Side-chain swaps in a nanobody against a RelE/ParE family toxin

The starting design is a 124-residue nanobody modelled against the strands and adjoining loops of its target, a type II toxin-antitoxin system RelE/ParE family toxin from Streptosporangiales. All structures here are predicted, and every binding outcome is computed from them rather than measured.

Target sequence: MYAVHVGSEVAEAQIDDLSDPEVDVLLEIYEVLRLTPGNGRMLSPRGNMYVWDYKGISVTYILLAEQGEVAVLRVDRFPV

Starting design: QVQLVESGGGMVQPGGSLRLSCAASGFTFSDYEMAWVRRAPGKGPEWVSTISPSGGDTYYADSVKGRFTISRDNAKNTLYLQMNSLKPEDTALYYCARILFTDSGYDYPYDIYWGQGTQVTVSS

Structure prediction before any mutation:
Amino acid sequence: MYAVHVGSEVAEAQIDDLSDPEVDVLLEIYEVLRLTPGNGRMLSPRGNMYVWDYKGISVTYILLAEQGEVAVLRVDRFPV
Amino acid sequence: QVQLVESGGGMVQPGGSLRLSCAASGFTFSDYEMAWVRRAPGKGPEWVSTISPSGGDTYYADSVKGRFTISRDNAKNTLYLQMNSLKPEDTALYYCARILFTDSGYDYPYDIYWGQGTQVTVSS
């Protein structure tokens, strides 16, 4: 299991702006990231930055595999 | 304050070309790896291309290899994306991104910045 934490001031501000239903979606994404963060879509060719999309929320994160951690860097909305 | 301003988007027919520009300010541009990221309707961000700080190394998503060329002019603090042989599936909002790539430990800073984007629409 991976420890998921917010790793940027950008992500903190974005999360603070979410509605209650959107927070529920984010929490579902966090459950996936705790288990299988390596299954995300790669955002960097160097291999440690990923995106997970779910129900109009995109989470951009760094996978710190040696530390067993996921650092959330952005939480963006997108139209579905 | 980091600012990235994309421009050069527009509407083109399939097979057409566009050149995107990104003006960077508020940081030492030549120190950073830069990227283009796009967001198609109804989808989250998708990586397009990355360029090293010096411009010596470039990387492309398979879907754009051979059609797109990333470049930078560090004297002008500007990132470019030349897009040729455009297809309808390239329709997206294109973002210029400063992406910190690192495999360091827990306590290093993590920030991803991108601008407001420039719209590219490819349709007949």
């Amino acid at each position: 299991m991976y420890a998921v934490h917010v790793g940027s001031e950008v992500a903190e501000a974005q999360i603070d702006d979410l509605s209650d239903p959107e927070v529920d979606v984010l929490l579902e994404i966090y459950e996936v990231l705790r288990l299988t963060p390596g299954n995300g879509r790669m955002l960097s060719p160097r291999g440690n930055m990923y995106v997970w999309d779910y129900k109009g929320i995109s989470v951009t994160y760094i996978l710190l595999a040696e530390q067993g951690e996921v650092a959330v860097l952005r939480v963006d909305r997108f139209p579905v | 304050q980091v600012q990235l301003v994309e421009s050069g988007g527009g509407m083109v027919q399939p097979g057409g070309s566009l050149r995107l520009s990104c003006a960077a300010s508020g940081f030492t541009f030549s120190d950073y790896e830069m990227a283009w990221v796009r967001r198609a309707p109804g989808k989250g961000p998708e990586w397009v291309s990355t360029i090293s700080p010096s411009g010596g190394d470039t990387y492309y998503a398979d879907s754009v290899k051979g059609r797109f060329t990333i470049s930078r002019d560090n004297a002008k603090n500007t990132l470019y994306l030349q897009m040729n042989s455009l297809k309808p599936e390239d329709t997206a909002l294109y973002y210029c991104a400063r992406i910190l790539f690192t495999d360091s430990g827990y306590d290093y800073p993590y920030d991803i910045y991108w601008g407001q984007g420039t719209q590219v629409t490819v349709s007949s």

Numbering runs sequentially along each chain, without an antibody scheme. In the binder's CDR1 loop, Glu33 forms a salt bridge with target Arg46. Framework residues Val37 and Trp47 cover target Leu43, while binder Gly44 and Pro45 make backbone hydrogen bonds to target Asp53 and Arg41. The long CDR3 loop lies across target Met49, Ile62, Leu64, Leu73 and Arg74.

Each variant is made from and compared with the current lead, initially the starting design. Only swaps from an improved variant carry forward.

Variant 1 changes serine 104 to valine in CDR3, where the serine grazes target Gln67. Is this harmful or helpful to the complex?

Result: Neither; the prediction is roughly neutral. Val104 finds no lasting contact, suggesting that this position contributes little.

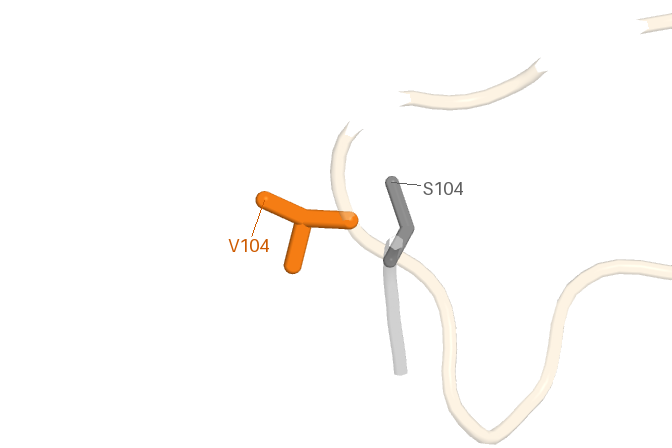
Serine 104 to valine, with no target residue near enough to draw; close-ups show old side chains gray, new ones orange and target residues blue. Each close-up shows one of several predicted models, with close polar atoms joined by dashes; only those that persist from model to model count as bonds in the text.

Variant 2 changes tyrosine 110 to histidine in CDR3, where the tyrosine rests on target Ile62 and Leu73. Can you tell whether this damages the interface?

Result: No, predicted binding likely holds. His110 only brushes target Gly7 and Ser8, but binder Tyr108 gains contact with target Ala71, which may compensate.

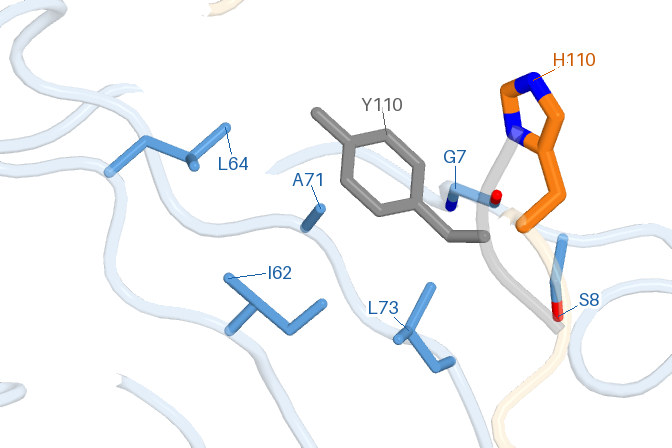
Tyrosine 110 to histidine, with target Gly7, Ser8, Ile62, Ala71 and Leu73.

Variant 3 changes phenylalanine 101 to tyrosine and aspartate 111 to tyrosine, both in CDR3. Phe101 lies against target Arg46 and Asn48, while Asp111 skims target Ser8 and Glu9. Does the pair leave affinity intact?

Result: No, predicted affinity drops. The binder cannot be placed reliably, so there are no contacts to show which swap is responsible.

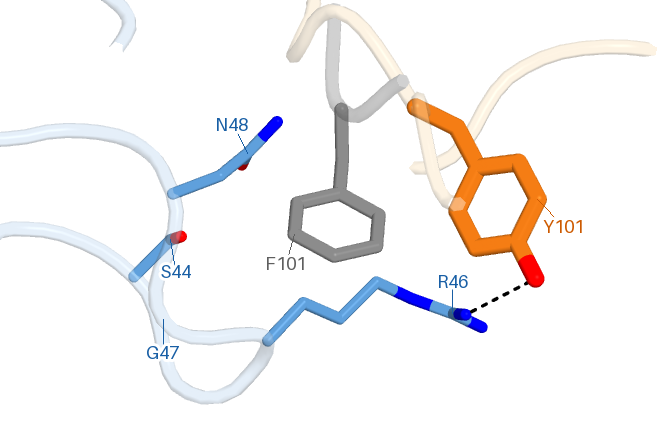
Phenylalanine 101 to tyrosine, with target Ser44, Arg46, Gly47 and Asn48.

Variant 4 changes glycine 105 to serine, at a CDR3 position with no stable target contact. Does this tend to improve or spoil binding?

Result: It seems to do neither in the model. Ser105 also finds no partner, so its hydroxyl probably adds nothing to the interface.

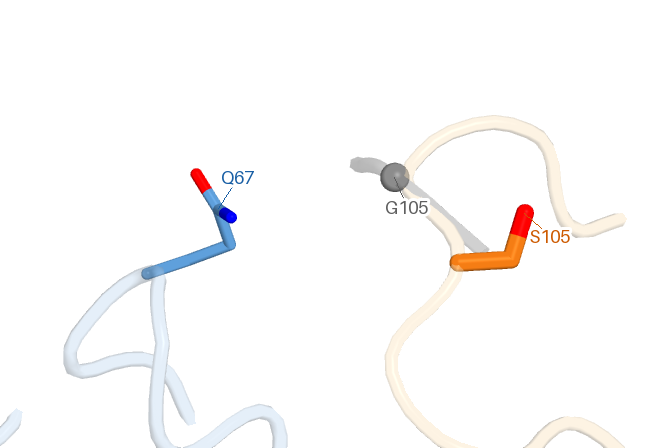
Glycine 105 to serine, with target Gln67.

Variant 5 changes glutamate 33 to glutamine in CDR1 and tyrosine 59 to lysine in CDR2. Glu33 pairs with target Arg46, and Tyr59 leans on target Pro45. Is the combination harmful or helpful?

Result: Harmful, according to the prediction, and no dependable binding mode emerges. Removing a negative charge and adding a positive one near target Arg46 is a plausible cause, though the swaps are not tested separately.

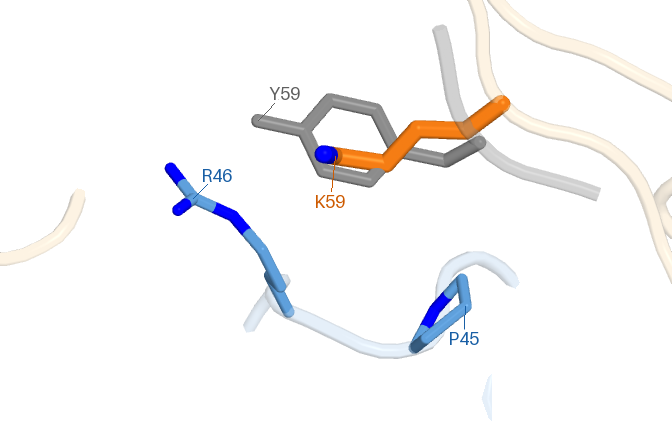
Tyrosine 59 to lysine, with target Pro45 and Arg46.

Variant 6 changes tyrosine 108 to asparagine in CDR3, where the ring meets target Leu64. Does this harm or help the complex?

Result: Neither; computed binding is about the same. Asn108 has no persistent contact, so the packing against target Leu64 appears dispensable.

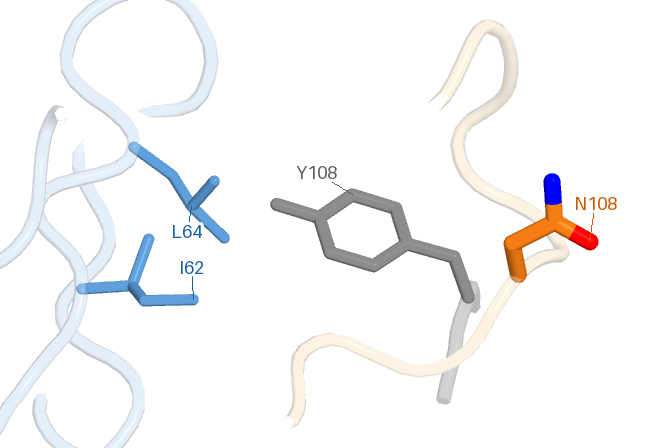
Tyrosine 108 to asparagine, with target Ile62 and Leu64.

Variant 7 changes isoleucine 99 to phenylalanine in CDR3, where the isoleucine sits against target Met49. Would you expect damage to the interface?

Result: No, it likely benefits predicted binding, and this becomes the current lead. Phe99 keeps target Met49 and also reaches Ser44, probably because the larger ring fills the space between them. Elsewhere, binder Pro45 gains contact with target Ser58, and binder Asp111 hydrogen-bonds to the backbone of target Glu9, although this brings like charges close.

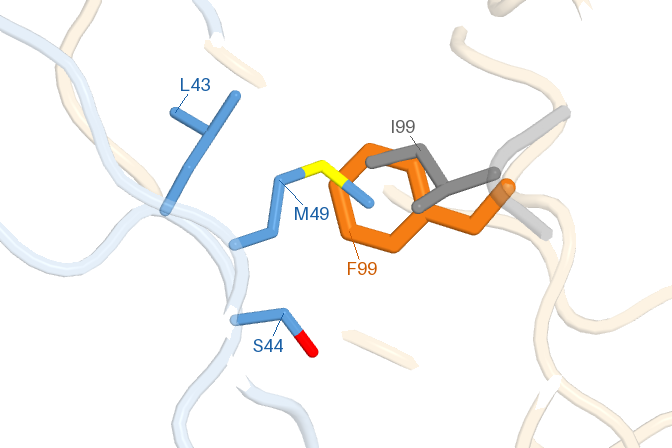
Isoleucine 99 to phenylalanine, with target Leu43, Ser44 and Met49.

Variant 8 changes aspartate 103 to tyrosine and tyrosine 113 to lysine, both in CDR3. Asp103 has no regular partner, and Tyr113 lightly touches target Val10 and Arg74. Is affinity left intact?

Result: No, predicted affinity drops sharply, and the binder's placement becomes uncertain. Lys113 might repel target Arg74, but the swap at 103 could matter too.

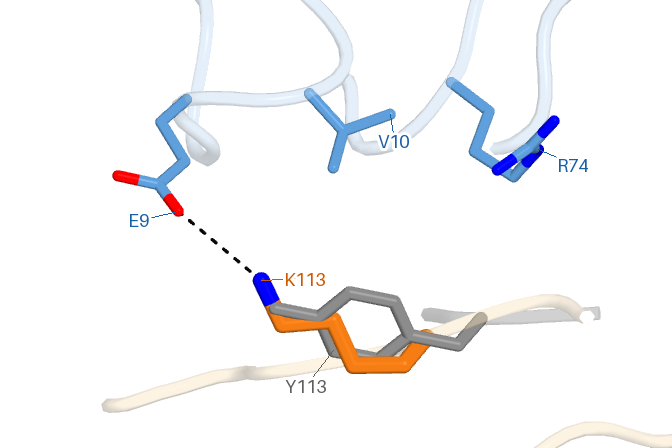
Tyrosine 113 to lysine, with target Glu9, Val10 and Arg74.

Variant 9 changes tyrosine 110 to methionine and aspartate 111 to tyrosine. In the current lead, Tyr110 only grazes target Gly7, Ser8 and Leu73, while Asp111 bonds to the backbone of target Glu9 and rests against Val10. Do these swaps tend to improve or spoil binding?

Result: They tend to spoil predicted binding badly, leaving no trustworthy model of the complex. Both variants containing Tyr111 fare worse, which casts suspicion on replacing the small aspartate with a bulky ring, but neither isolates that swap.

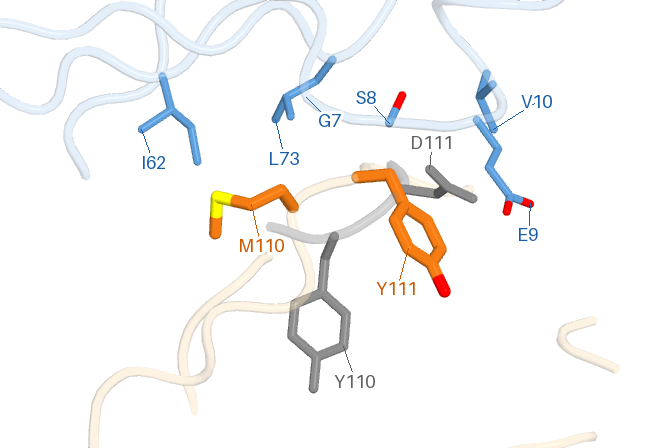
Tyrosine 110 to methionine and aspartate 111 to tyrosine, with target Gly7 through Val10, Ile62 and Leu73.

Variant 10 changes tyrosine 59 to leucine in CDR2, where the current lead's tyrosine just reaches target Arg46. Is this harmful or helpful?

Result: Neither, apparently, in the prediction. Leu59 settles against target Pro45, a nonpolar contact that seems not to require an aromatic ring.

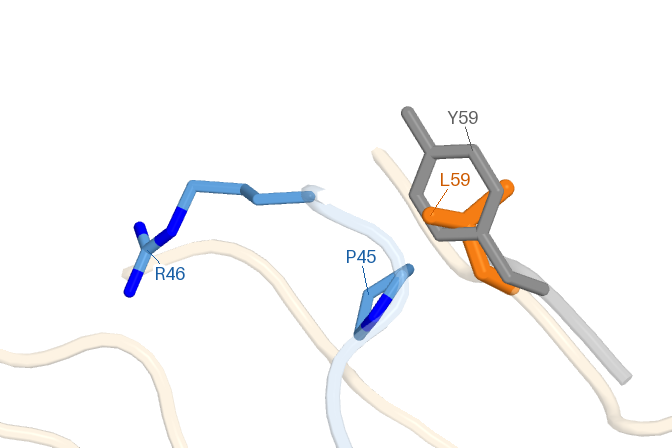
Tyrosine 59 to leucine, with target Pro45 and Arg46.

Variant 11 changes tyrosine 106 to tryptophan and tyrosine 110 to asparagine in CDR3. Tyr106 lies on target Ile62 and Leu64, while Tyr110 skims target Gly7, Ser8 and Leu73. Is the pair harmful or helpful to the complex?

Result: Harmful, as modelled. Trp106 holds no stable contact, Asn110 only brushes target Gly7, and binder Pro45 loses target Ser58. Reduced packing over the strands may explain the decline, but neither swap can be blamed alone.

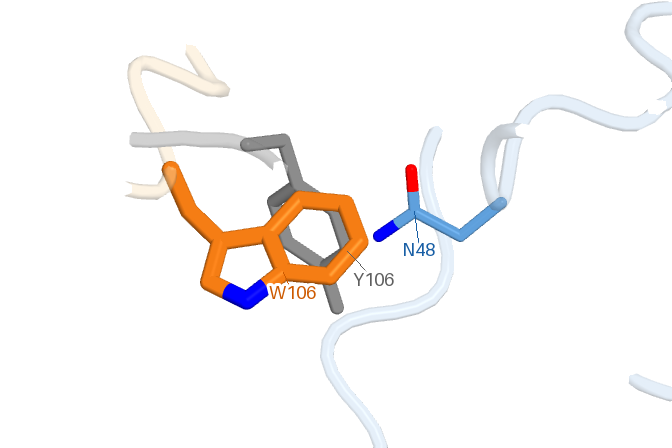
Tyrosine 106 to tryptophan, with target Asn48 and the old binder laid onto the new pose.

Variant 12 changes leucine 100 to phenylalanine in CDR3, where the leucine contacts target Ile62. Can you tell whether this damages the interface?

Result: No, binding is predicted to benefit, and the current lead now carries Phe99 and Phe100. The new ring spans target Met49 and Ile62, probably covering this hydrophobic patch more fully than leucine does.

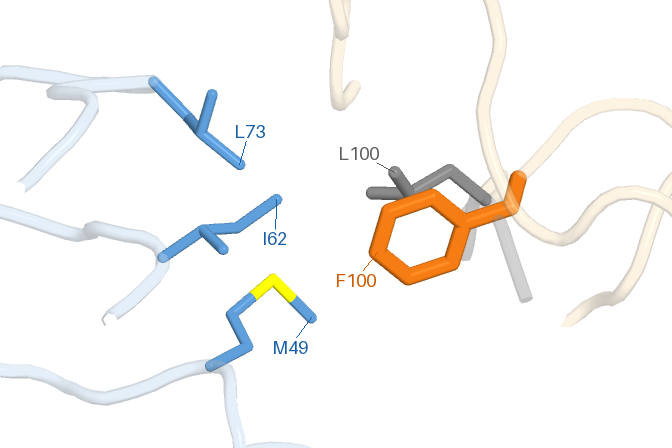
Leucine 100 to phenylalanine, with target Met49, Ile62 and Leu73.

Variant 13 changes phenylalanine 100 to lysine, replacing the ring over target Met49 and Ile62. Does this leave affinity intact?

Result: No, computed affinity falls steeply. Lys100 makes no lasting contact, and binder Asp111 loses a hydrogen bond to the backbone of target Val10. The nonpolar patch presumably offers nothing to repay drawing a charged group out of water.

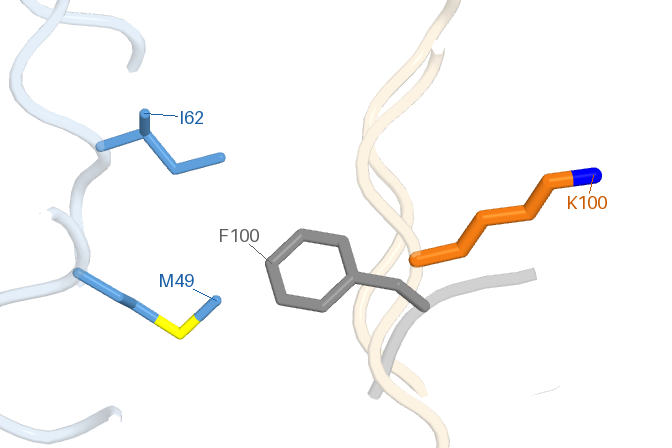
Phenylalanine 100 to lysine, with target Met49 and Ile62.

Variant 14 changes glutamate 33 to leucine, at the CDR1 position that forms the salt bridge with target Arg46. Does this tend to improve or spoil binding?

Result: It tends to spoil predicted binding severely, with no reliable placement of the binder. Leucine cannot pair with arginine's charge, so this single swap suggests that the salt bridge anchors the complex.

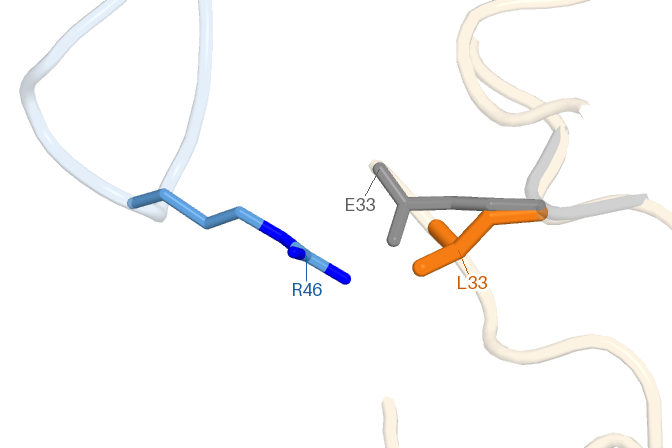
Glutamate 33 to leucine, with target Arg46 and the variant laid onto the earlier design's pose.

Variant 15 changes phenylalanine 99 back to isoleucine, replacing the ring against target Ser44 and Met49. Is this harmful or helpful?

Result: Very harmful, apparently, to modelled binding. Ile99 keeps target Met49 but not Ser44, and binder Phe100 loses its own contact with Met49. The ring at 99 may therefore also help position its neighbour.

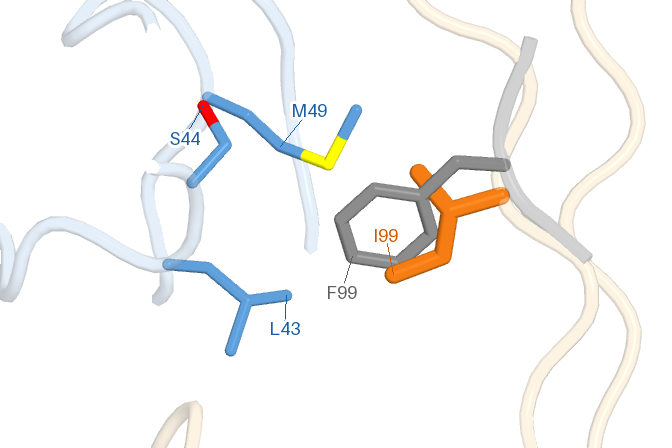
Phenylalanine 99 to isoleucine, with target Leu43, Ser44 and Met49.

Variant 16 changes phenylalanine 100 to tyrosine, adding a hydroxyl to the ring on target Met49 and Ile62. Does this harm or help the complex?

Result: Neither; the prediction is roughly neutral, so Phe100 stays. Tyr100 retains those partners and adds target Leu73, while binder Phe101 gains contact with target Arg46. The added contacts bring no clear benefit, suggesting that the shared aromatic ring is what matters.

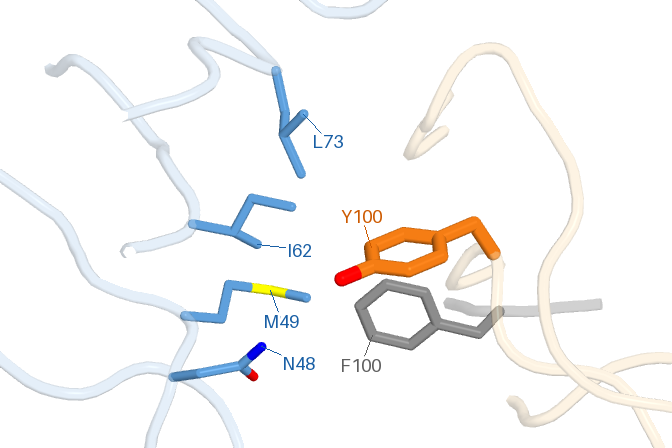
Phenylalanine 100 to tyrosine, with target Asn48, Met49, Ile62 and Leu73.

Variant 17 changes proline 109 to leucine in CDR3, where the proline sits against target Ser8. Would you expect this to damage the interface?

Result: No, modelled binding likely holds. Leu109 merely grazes target Gly7, so neither proline's rigidity nor its contact seems essential.

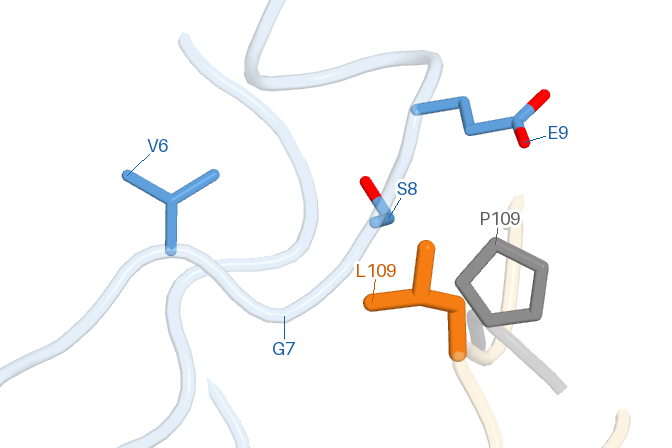
Proline 109 to leucine, with target Val6, Gly7, Ser8 and Glu9.

Variant 18 changes tyrosine 106 to leucine and isoleucine 112 to leucine in CDR3. Tyr106 rests on target Ile62. Ile112 contacts target Met49, Leu73 and Arg74, with a backbone hydrogen bond to that arginine. Does the pair leave affinity unchanged?

Result: No, predicted affinity actually increases, and this becomes the current lead. Leu106 has no stable contact. Leu112 keeps the packing and hydrogen bond with target Arg74, and trades Met49 and Leu73 for Thr60. Leucine's different branching may fit the strands better, but the gain cannot be assigned to either swap alone.

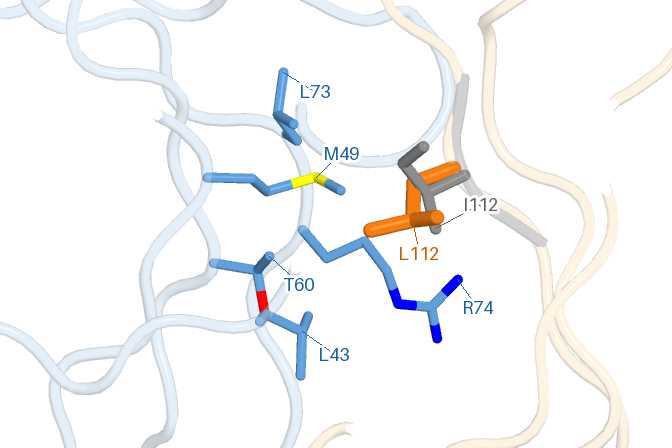
Isoleucine 112 to leucine, with target Leu43, Met49, Thr60, Leu73 and Arg74.

The best design overall is variant 18, which carries Phe99, Phe100, Leu106 and Leu112. Its predicted binding is far better than that of the starting design, although confidence in the modelled interface is moderate.

Final design: QVQLVESGGGMVQPGGSLRLSCAASGFTFSDYEMAWVRRAPGKGPEWVSTISPSGGDTYYADSVKGRFTISRDNAKNTLYLQMNSLKPEDTALYYCARFFFTDSGLDYPYDLYWGQGTQVTVSS

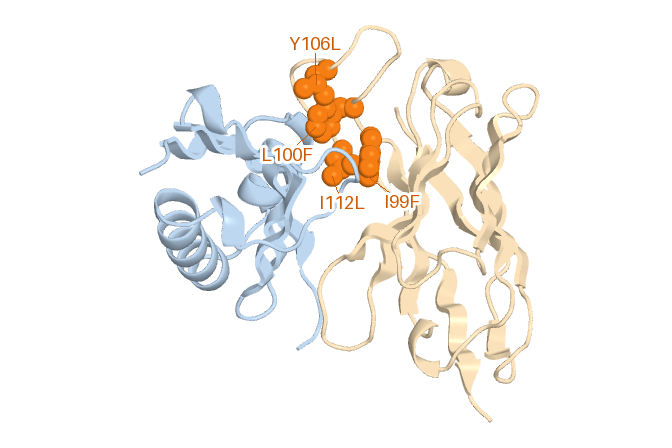
The whole final complex, with the target pale blue, the binder pale orange and side chains that differ from the start as orange spheres.

Against this target, the predictions favor aromatic rings at binder positions 99 and 100, covering target Ser44, Met49, Ile62 and Leu73. Phenylalanine suits both, and tyrosine does about as well at 100. They also favor glutamate at binder 33, opposite target Arg46, and leucines at 106 and 112, which are supported only as a pair.

Binder Asp111 and Tyr113, beside target Val10, and Phe101, beside target Arg46, seem worth keeping, although each is changed only in combination. The framework supplies packing through Val37, Arg39, Pro45, Trp47 and Trp114, and backbone hydrogen bonds through Gly44 and Pro45, but no variant tests these residues. Binder positions 59, 104, 105, 108, 109 and 110 each tolerate the single swap tried there.

The predictions argue most clearly against a positive charge on the hydrophobic patch at binder 100, a return to isoleucine at 99, and loss of the acid at 33. More tentatively, they disfavor tyrosine at 111 and lysines near target Arg46 or Arg74.